# Nanobody substitutions against a bacterial DUF2442 domain

A glutamate sits one residue from the end of the target chain, in a helical turn that caps a stretch rich in aspartates. Beside this acidic stretch lies a patch of leucine, valine and phenylalanine side chains, with an arginine at its edge. Together they form the site studied here on a bacterial DUF2442 domain-containing protein. All structures and outcomes below came from computer prediction, and none was measured in the laboratory.

Target sequence: MKFHKVKDVSALSNLRLNIQFTNGTTKIYDVAPLMQRFSVFKILGDEALFRDVKVEQGGYGIVWNDDLDLSCDEL

Starting nanobody (VHH) sequence: DVQLQESGGGLVQAGGSLRLSCAASGSISNFYRMGWWRQAPGKEREFVARIFNESIITLADSVKGRFTISIDSAENTLALQMNRLKPEDTAVYYCFAQLDRKYWGQGTQVTVSS

Computed backbone of the complex, before any changes:
Amino acid sequence: MKFHKVKDVSALSNLRLNIQFTNGTTKIYDVAPLMQRFSVFKILGDEALFRDVKVEQGGYGIVWNDDLDLSCDEL
Amino acid sequence: DVQLQESGGGLVQAGGSLRLSCAASGSISNFYRMGWWRQAPGKEREFVARIFNESIITLADSVKGRFTISIDSAENTLALQMNRLKPEDTAVYYCFAQLDRKYWGQGTQVTVSS
């Protein structure tokens, strides 16, 4: 099964993301479990950083900074 | 301060198997992403396999069905089991891990002869 590239991402309340894929589907992704498991994700508690999420070039994922991203197959 | 060290490379005949290991100086369970990349002479480094959150596995199309990635928490190592090896699998294989930043191992040579 082929994973789909990300077309768009926007931040929602309560550490959630609305992710639109190139095949037309959408997903609400909850970041909180990652923040509980991995300390590096805890910086997303900063609302300004969390809301600054972008689609990675080519749609291969979403990115907050050079060291923190999620690839499309991980969403 | 994180160090990654690969082992298990070597020379093997086509159709054979090798198992690569990557030892980490810190707790391997703290990395949210780990994996393997490879680089053949004169080529760009290419993705081979990745494990995210110790659960989501992604394999390059060229190795699906032949390679398996796993984590051994007790030994604090990442493993790559490579079966049905082909000459085109010949490369230096690099361990990769992501925590506060991206870390790379020194690489281990895998050579597959026909």
């Amino acid at each position: 099964m082929k994973f789909h590239k990300v077309k768009d991402v926007s931040a929602l309340s309560n550490l959630r993301l609305n992710i639109q894929f190139t095949n037309g589907t959408t997903k609400i992704y909850d970041v909180a479990p990652l923040m509980q498991r991995f300390s590096v994700f805890k910086i997303l508690g900063d609302e300004a950083l969390f809301r600054d999420v972008k689609v990675e070039q080519g749609g291969y994922g979403i990115v907050w900074n050079d060291d923190l991203d999620l690839s499309c197959d991980e969403l | 301060d994180v160090q990654l060290q690969e082992s298990g490379g070597g020379l093997v005949q086509a159709g054979g198997s090798l198992r690569l290991s990557c030892a980490a100086s810190g707790s391997i369970s703290n990395f949210y992403r780990m994996g393997w990349w490879r680089q053949a002479p004169g080529k760009e480094r290419e993705f081979v396999a990745r494990i995210f959150n110790e659960s989501i596995i992604t394999l390059a199309d060229s190795v699906k069905g032949r390679f398996t990635i796993s984590i051994d928490s007790a030994e604090n190592t990442l493993a790559l089991q490579m079966n049905r090896l082909k000459p085109e699998d010949t490369a230096v294989y690099y361990c990769f891990a992501q925590l506060d930043r991206k870390y790379w191992g020194q690489g281990t040579q895998v050579t597959v002869s026909s």

Residues are numbered sequentially along each chain, without an antibody numbering scheme. In the starting model, the binder's Arg33 and Arg50 met the acidic stretch, Tyr32 and Phe52 lay against the hydrophobic residues, and Asn53 and Glu54 engaged the target's Arg37. Each variant was made from, and compared with, the best design so far, called the baseline.

## 1. T58Y

T58Y, in CDR2, was predicted to be tolerated. The binder's threonine had rested against the target's Asp73 and hydrogen-bonded to it. Tyrosine lost that bond but kept the packing and reached the target's Phe3, so the added surface may have offset the loss. The baseline kept threonine.

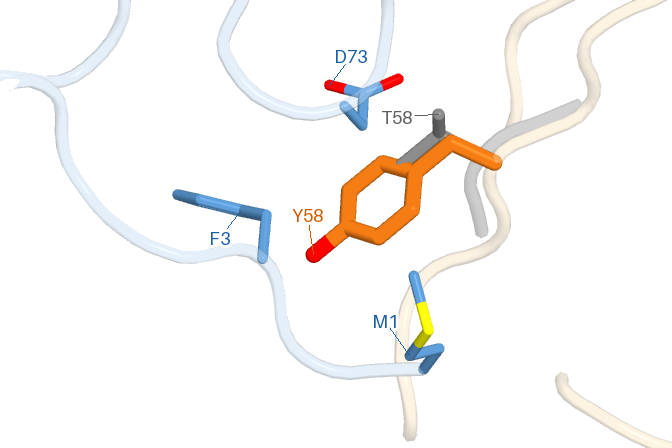
T58Y near the target's Met1, Phe3 and Asp73, with the old side chain in gray, the new one in orange and target residues in blue. These views use one predicted model apiece and draw its polar contacts as dashes; the text counts only contacts that most of the models share.

## 2. R33Y

R33Y, in CDR1, was predicted to be severely damaging. Arginine had formed salt bridges with the target's Asp69 and Glu74 and a hydrogen bond to the Asp69 backbone. The tyrosine variant could not be placed reliably on the target, plausibly because a neutral ring cannot balance those carboxylates. Arg33 stayed.

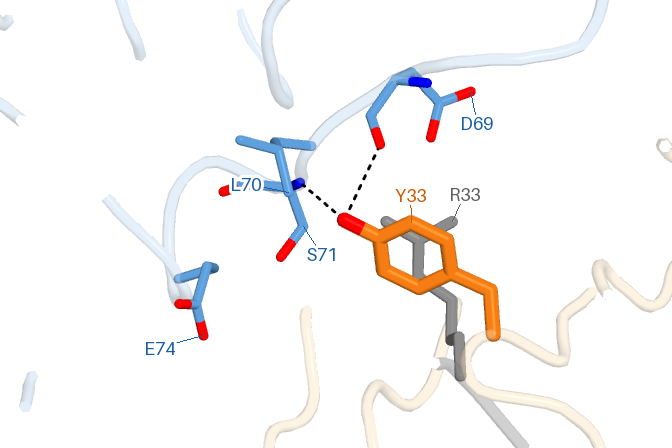
R33Y beside the target's Asp69, Leu70, Ser71 and Glu74.

## 3. R33I

With R33I, the nanobody was expected to be a much weaker binder, and the substitution was dropped. No dependable binding arrangement emerged. Isoleucine is short, branched and nonpolar, offering neither a charge for the target's Asp69 and Glu74 nor a side-chain donor for the Asp69 backbone.

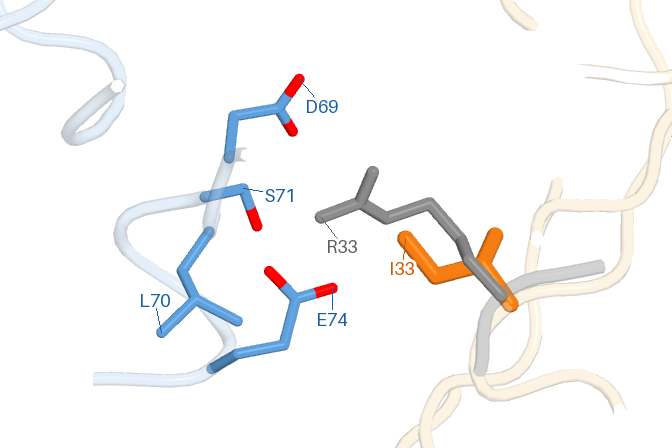
R33I with the target's Asp69, Leu70, Ser71 and Glu74.

## 4. S29E

S29E, in CDR1, was predicted to be harmless. The binder's serine had made a backbone hydrogen bond to the target's Arg37, whereas glutamate only grazed Arg37 and Phe38. The new negative charge formed no salt bridge, and the lost bond apparently mattered little. Serine was retained.

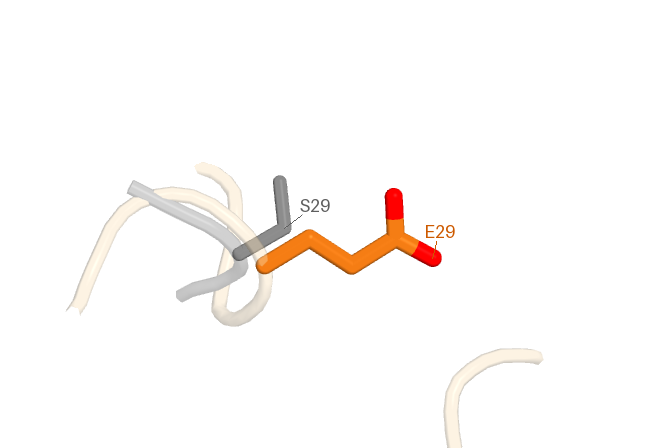
S29E, with no target residue close enough to be drawn.

## 5. F52H

The predicted effect of F52H, in CDR2, was strongly negative. Phenylalanine had nestled against the target's Leu34, Leu70 and Glu74, but with histidine the model found no convincing complex. A smaller, more polar ring is probably a poor cover for the leucines. The baseline kept Phe52.

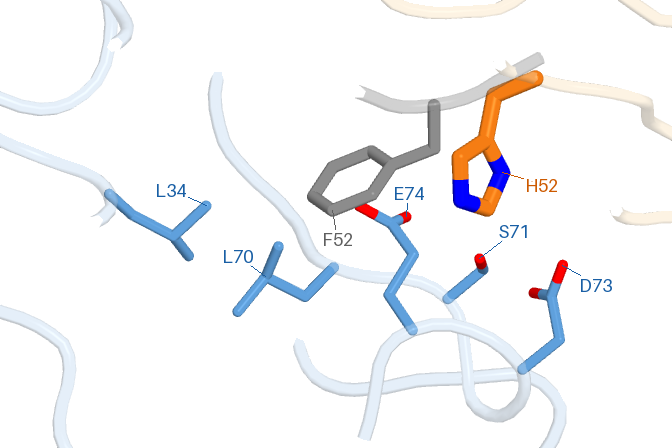
F52H among the target's Leu34, Leu70 and Glu74.

## 6. L99Y

L99Y, in CDR3, was computed to be neutral. Like leucine, tyrosine leaned on the target's Val40, and it added a hydrogen bond to the target's Ser39. Elsewhere, the binder's Glu54 gained packing against Arg37. These extra contacts brought no clear benefit, so leucine remained.

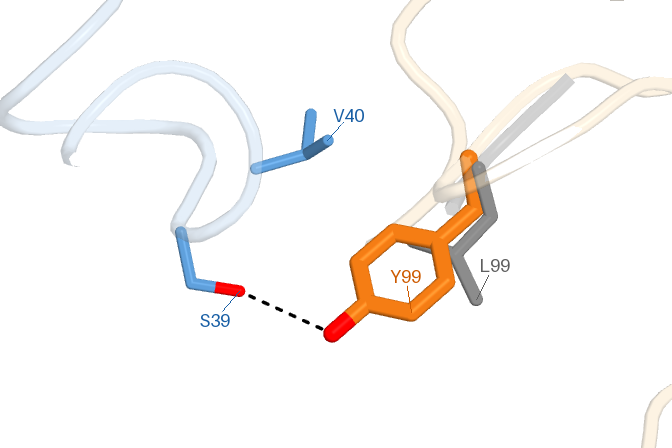
L99Y next to the target's Ser39 and Val40.

## 7. N53L

N53L, in CDR2, was predicted to be harmful and was set aside. Asparagine had hydrogen-bonded to the target's Arg37 while lying against Phe38, and the leucine variant had no trustworthy placement. Although leucine might seem a good neighbor for phenylalanine, its bulkier, forked end may have fitted this space poorly.

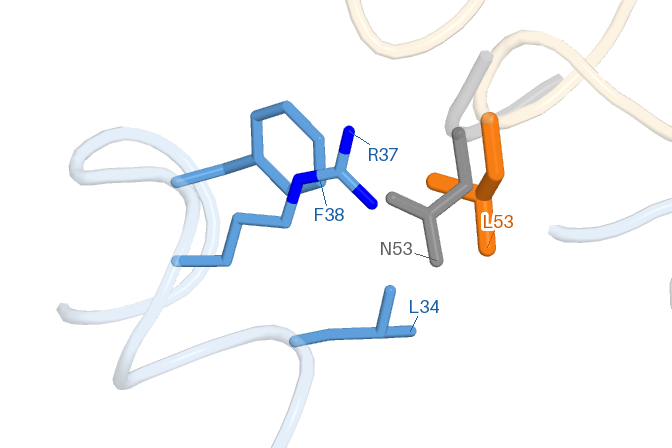
N53L facing the target's Leu34, Arg37 and Phe38.

## 8. R33H

R33H was computed to be highly unfavorable, leaving Arg33 in place. The binder's position on the target again became uncertain. Histidine can donate hydrogen bonds, but it is shorter than arginine and mostly uncharged at neutral pH, so it probably could not bridge the target's Asp69 and Glu74.

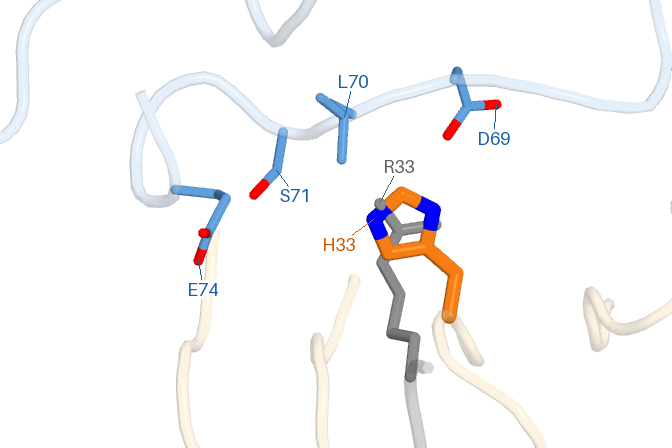
R33H alongside the target's Asp69, Ser71 and Glu74.

## 9. K102R

K102R, in CDR3, was predicted to be tolerated, with no gain to carry forward. Neither lysine nor arginine kept a consistent contact with the target. Exchanging one positive side chain for another outside the main interface would be expected to change little.

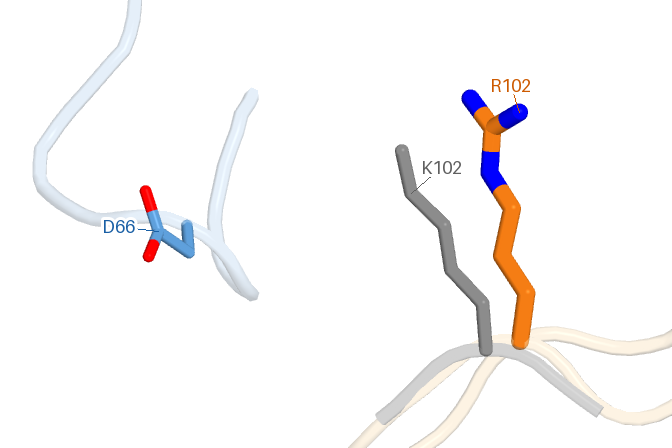
K102R with the target's Asp66.

## 10. Y32F

Y32F, in CDR1, was predicted to be advantageous. Tyrosine had packed against the target's Phe38, Val40, Phe41 and Leu68 and hydrogen-bonded to the Asp67 backbone. Phenylalanine kept Phe38, Val40 and Phe41 but gave up the other contacts.

One possible explanation is that the hydroxyl's bond did not repay the cost of removing it from water, and that a plain ring sat more comfortably on the hydrophobic patch. This variant became the baseline.

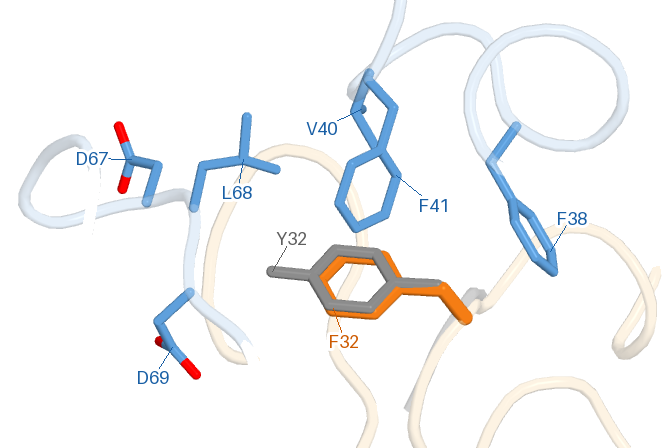
Y32F with the target's Phe38, Val40, Phe41, Asp67 and Leu68.

## 11. D100G

The predicted effect of D100G, in CDR3, was positive. Aspartate had only skimmed the target's Val40 and Asp67, and glycine remained just as peripheral while also brushing Asp66. Such faint contacts do not explain the gain. Removing a negative charge near the target's aspartates may have eased repulsion, or glycine may have let the loop relax. The baseline now carried Y32F/D100G.

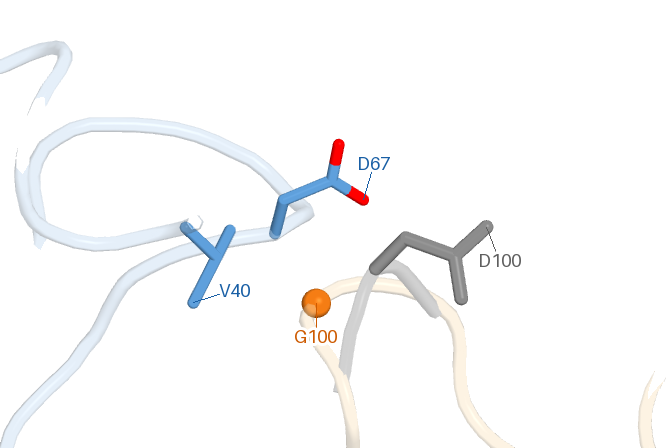
D100G near the target's Val40 and Asp67.

## 12. Q98H

Q98H, in CDR3, was predicted to be very harmful. Glutamine had made light contact with the target's Asp66, Asp67 and Asp69, of which histidine retained only Asp67. The binder's Ser29 regained its backbone hydrogen bond to Arg37. These small shifts hardly account for so large a loss, though a rigid ring might have disturbed the loop. Gln98 was kept.

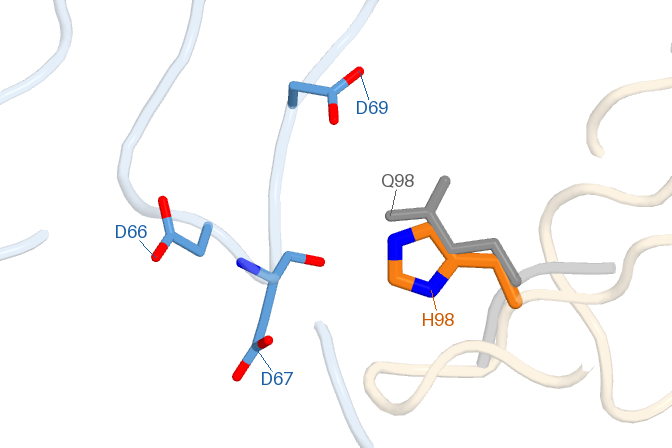
Q98H beside the target's Asp66, Asp67 and Asp69.

## 13. S29G

S29G was predicted to be harmless and was not adopted. In this baseline, serine merely brushed the target's Arg37 and Phe38, and glycine kept a slight contact with Phe38. Since glutamate had also been tolerated, the binder's side chain here seemed to contribute little.

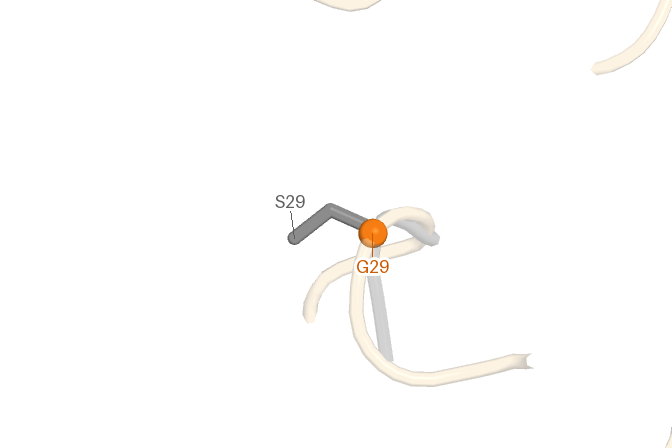
S29G, with no target residue near enough to appear.

## 14. R101I

The R101I variant, altered in CDR3, was expected to be a far weaker binder. Arginine had made only glancing contact with the target's Asp67, yet isoleucine left the complex without a reliable arrangement. That contact alone does not explain the result. Arg101, which was retained, may have supplied longer-range attraction to the acidic surface or supported the loop's shape.

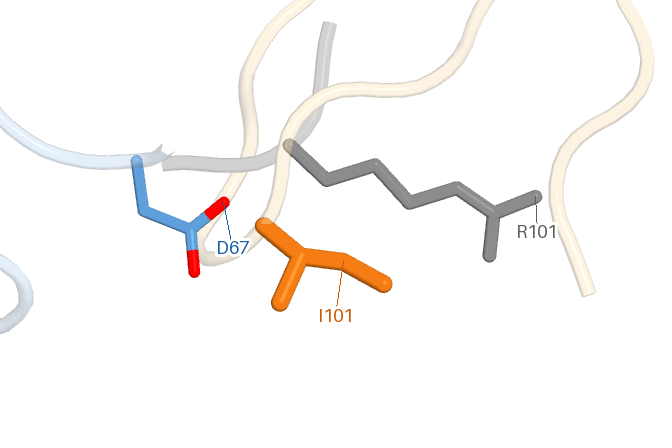
R101I near the target's Asp67.

## 15. R50K

R50K, in CDR2, was computed to be favorable. Both arginine and lysine hydrogen-bonded to the target's Ser71 and formed salt bridges with Asp73 and Glu74. With the partners unchanged, the reason for the gain is uncertain, but lysine's compact charged tip may have fitted among them more easily. The baseline became Y32F/R50K/D100G.

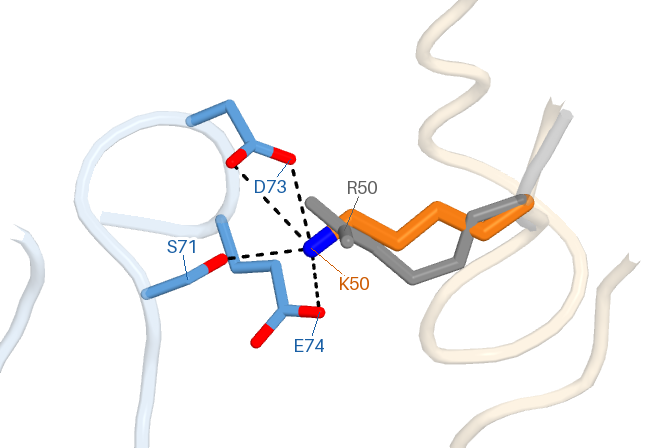
R50K with the target's Ser71, Asp73 and Glu74.

## 16. I57V

The predicted effect of I57V, in CDR2, was negligible. Neither side chain engaged the target consistently, and valine preserves isoleucine's branched, hydrophobic character while being one carbon smaller. The baseline kept isoleucine.

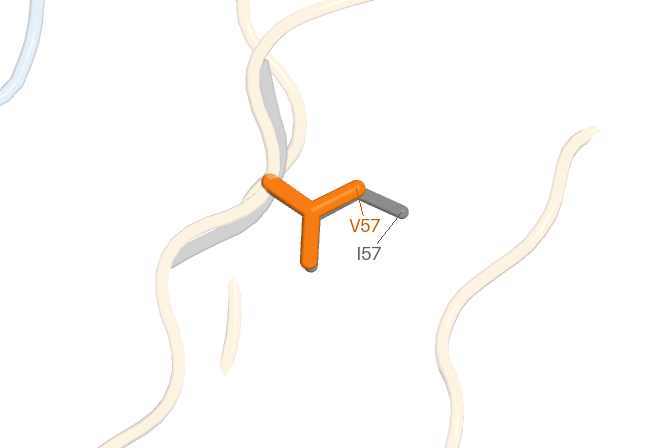
I57V, with no target residue within drawing distance.

## 17. R33D

R33D was predicted to be severely damaging and was discarded. No credible complex was modelled. Aspartate removed arginine's attraction to the target's Asp69 and Glu74 and probably repelled them as well. Tyrosine, isoleucine and histidine had also fared very poorly, suggesting that the shared problem was the loss of a long, positively charged side chain.

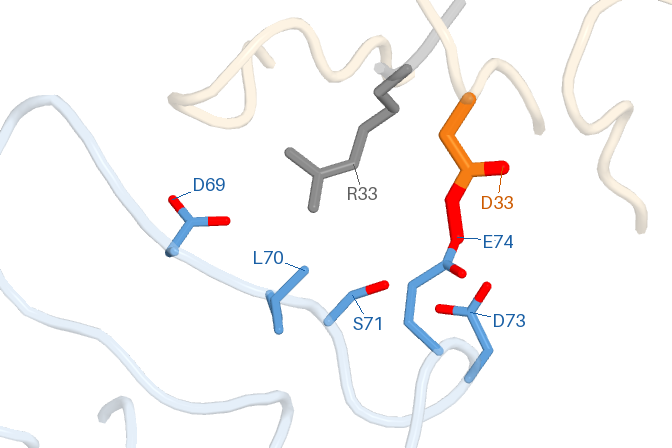
R33D facing the target's Asp69, Asp73 and Glu74.

## 18. N53A

N53A was predicted to be tolerated. In this baseline, asparagine lay against the target's Leu34 and Phe38 and hydrogen-bonded to Arg37. Alanine lost Leu34 but kept Phe38 and bonded to Arg37 through its backbone. The amide therefore seemed dispensable, which suggests that leucine's earlier penalty arose from bulk or shape. Asn53 stayed.

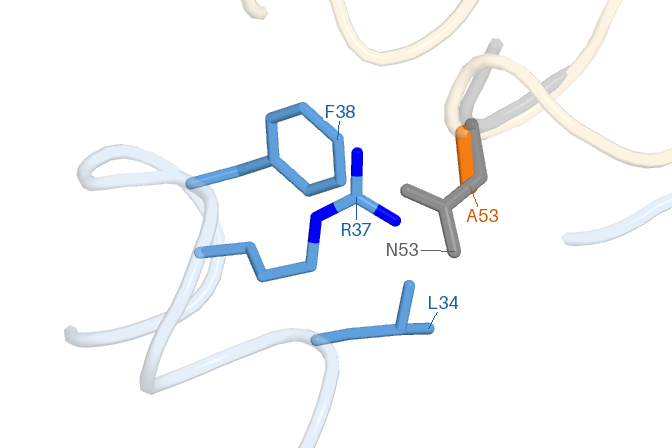
N53A with the target's Leu34, Arg37 and Phe38.

## 19. K102R

K102R, retested on the updated baseline, was again computed to be neutral. Lysine now grazed the target's Asp66, while arginine grazed Asp69. Neither formed a salt bridge, consistent with a peripheral position, and lysine was kept.

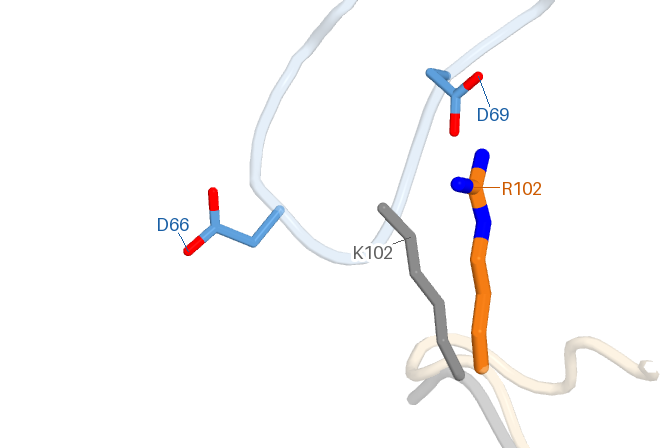
K102R near the target's Asp66 and Asp69.

## The best design

The best design carried Y32F/R50K/D100G. It was expected to be a much stronger binder than the starting nanobody, and its interface was modelled with confidence.

Final sequence: DVQLQESGGGLVQAGGSLRLSCAASGSISNFFRMGWWRQAPGKEREFVAKIFNESIITLADSVKGRFTISIDSAENTLALQMNRLKPEDTAVYYCFAQLGRKYWGQGTQVTVSS

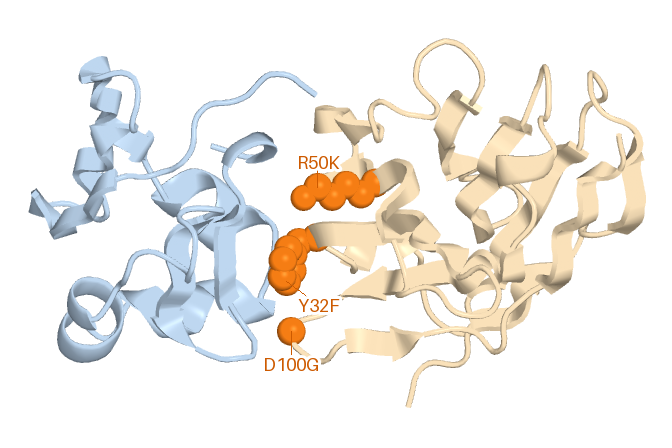
The whole final complex, with the target in pale blue, the binder in pale orange and side chains that differ from the start as orange spheres.

## What this target wants from a binder

The predictions favor positive charge against the target's acidic stretch. Binder position 33 needed arginine, among the residues tried, to engage Asp69 and Glu74. At position 50, lysine was preferred over arginine for Ser71, Asp73 and Glu74.

They also favor nonpolar rings on the hydrophobic surface: the binder's Phe32 against Phe38, Val40 and Phe41, and its Phe52 against Leu34 and Leu70. A more polar ring fared worse at either position. Binder position 53 suited a modest side chain, asparagine or alanine, beside the target's Arg37 and Phe38. The binder's Glu54 paired with Arg37 but was never varied, while Thr58, which bonded to Asp73, could give way to tyrosine.

In CDR3, the predictions favor glycine over aspartate at position 100, and keeping Gln98 and Arg101 despite their slight contacts. Binder positions 29, 57, 99 and 102 accepted the substitutions tried without improvement. The changes to avoid are removing the charge at 33, histidine at 52 or 98, leucine at 53 and isoleucine at 101.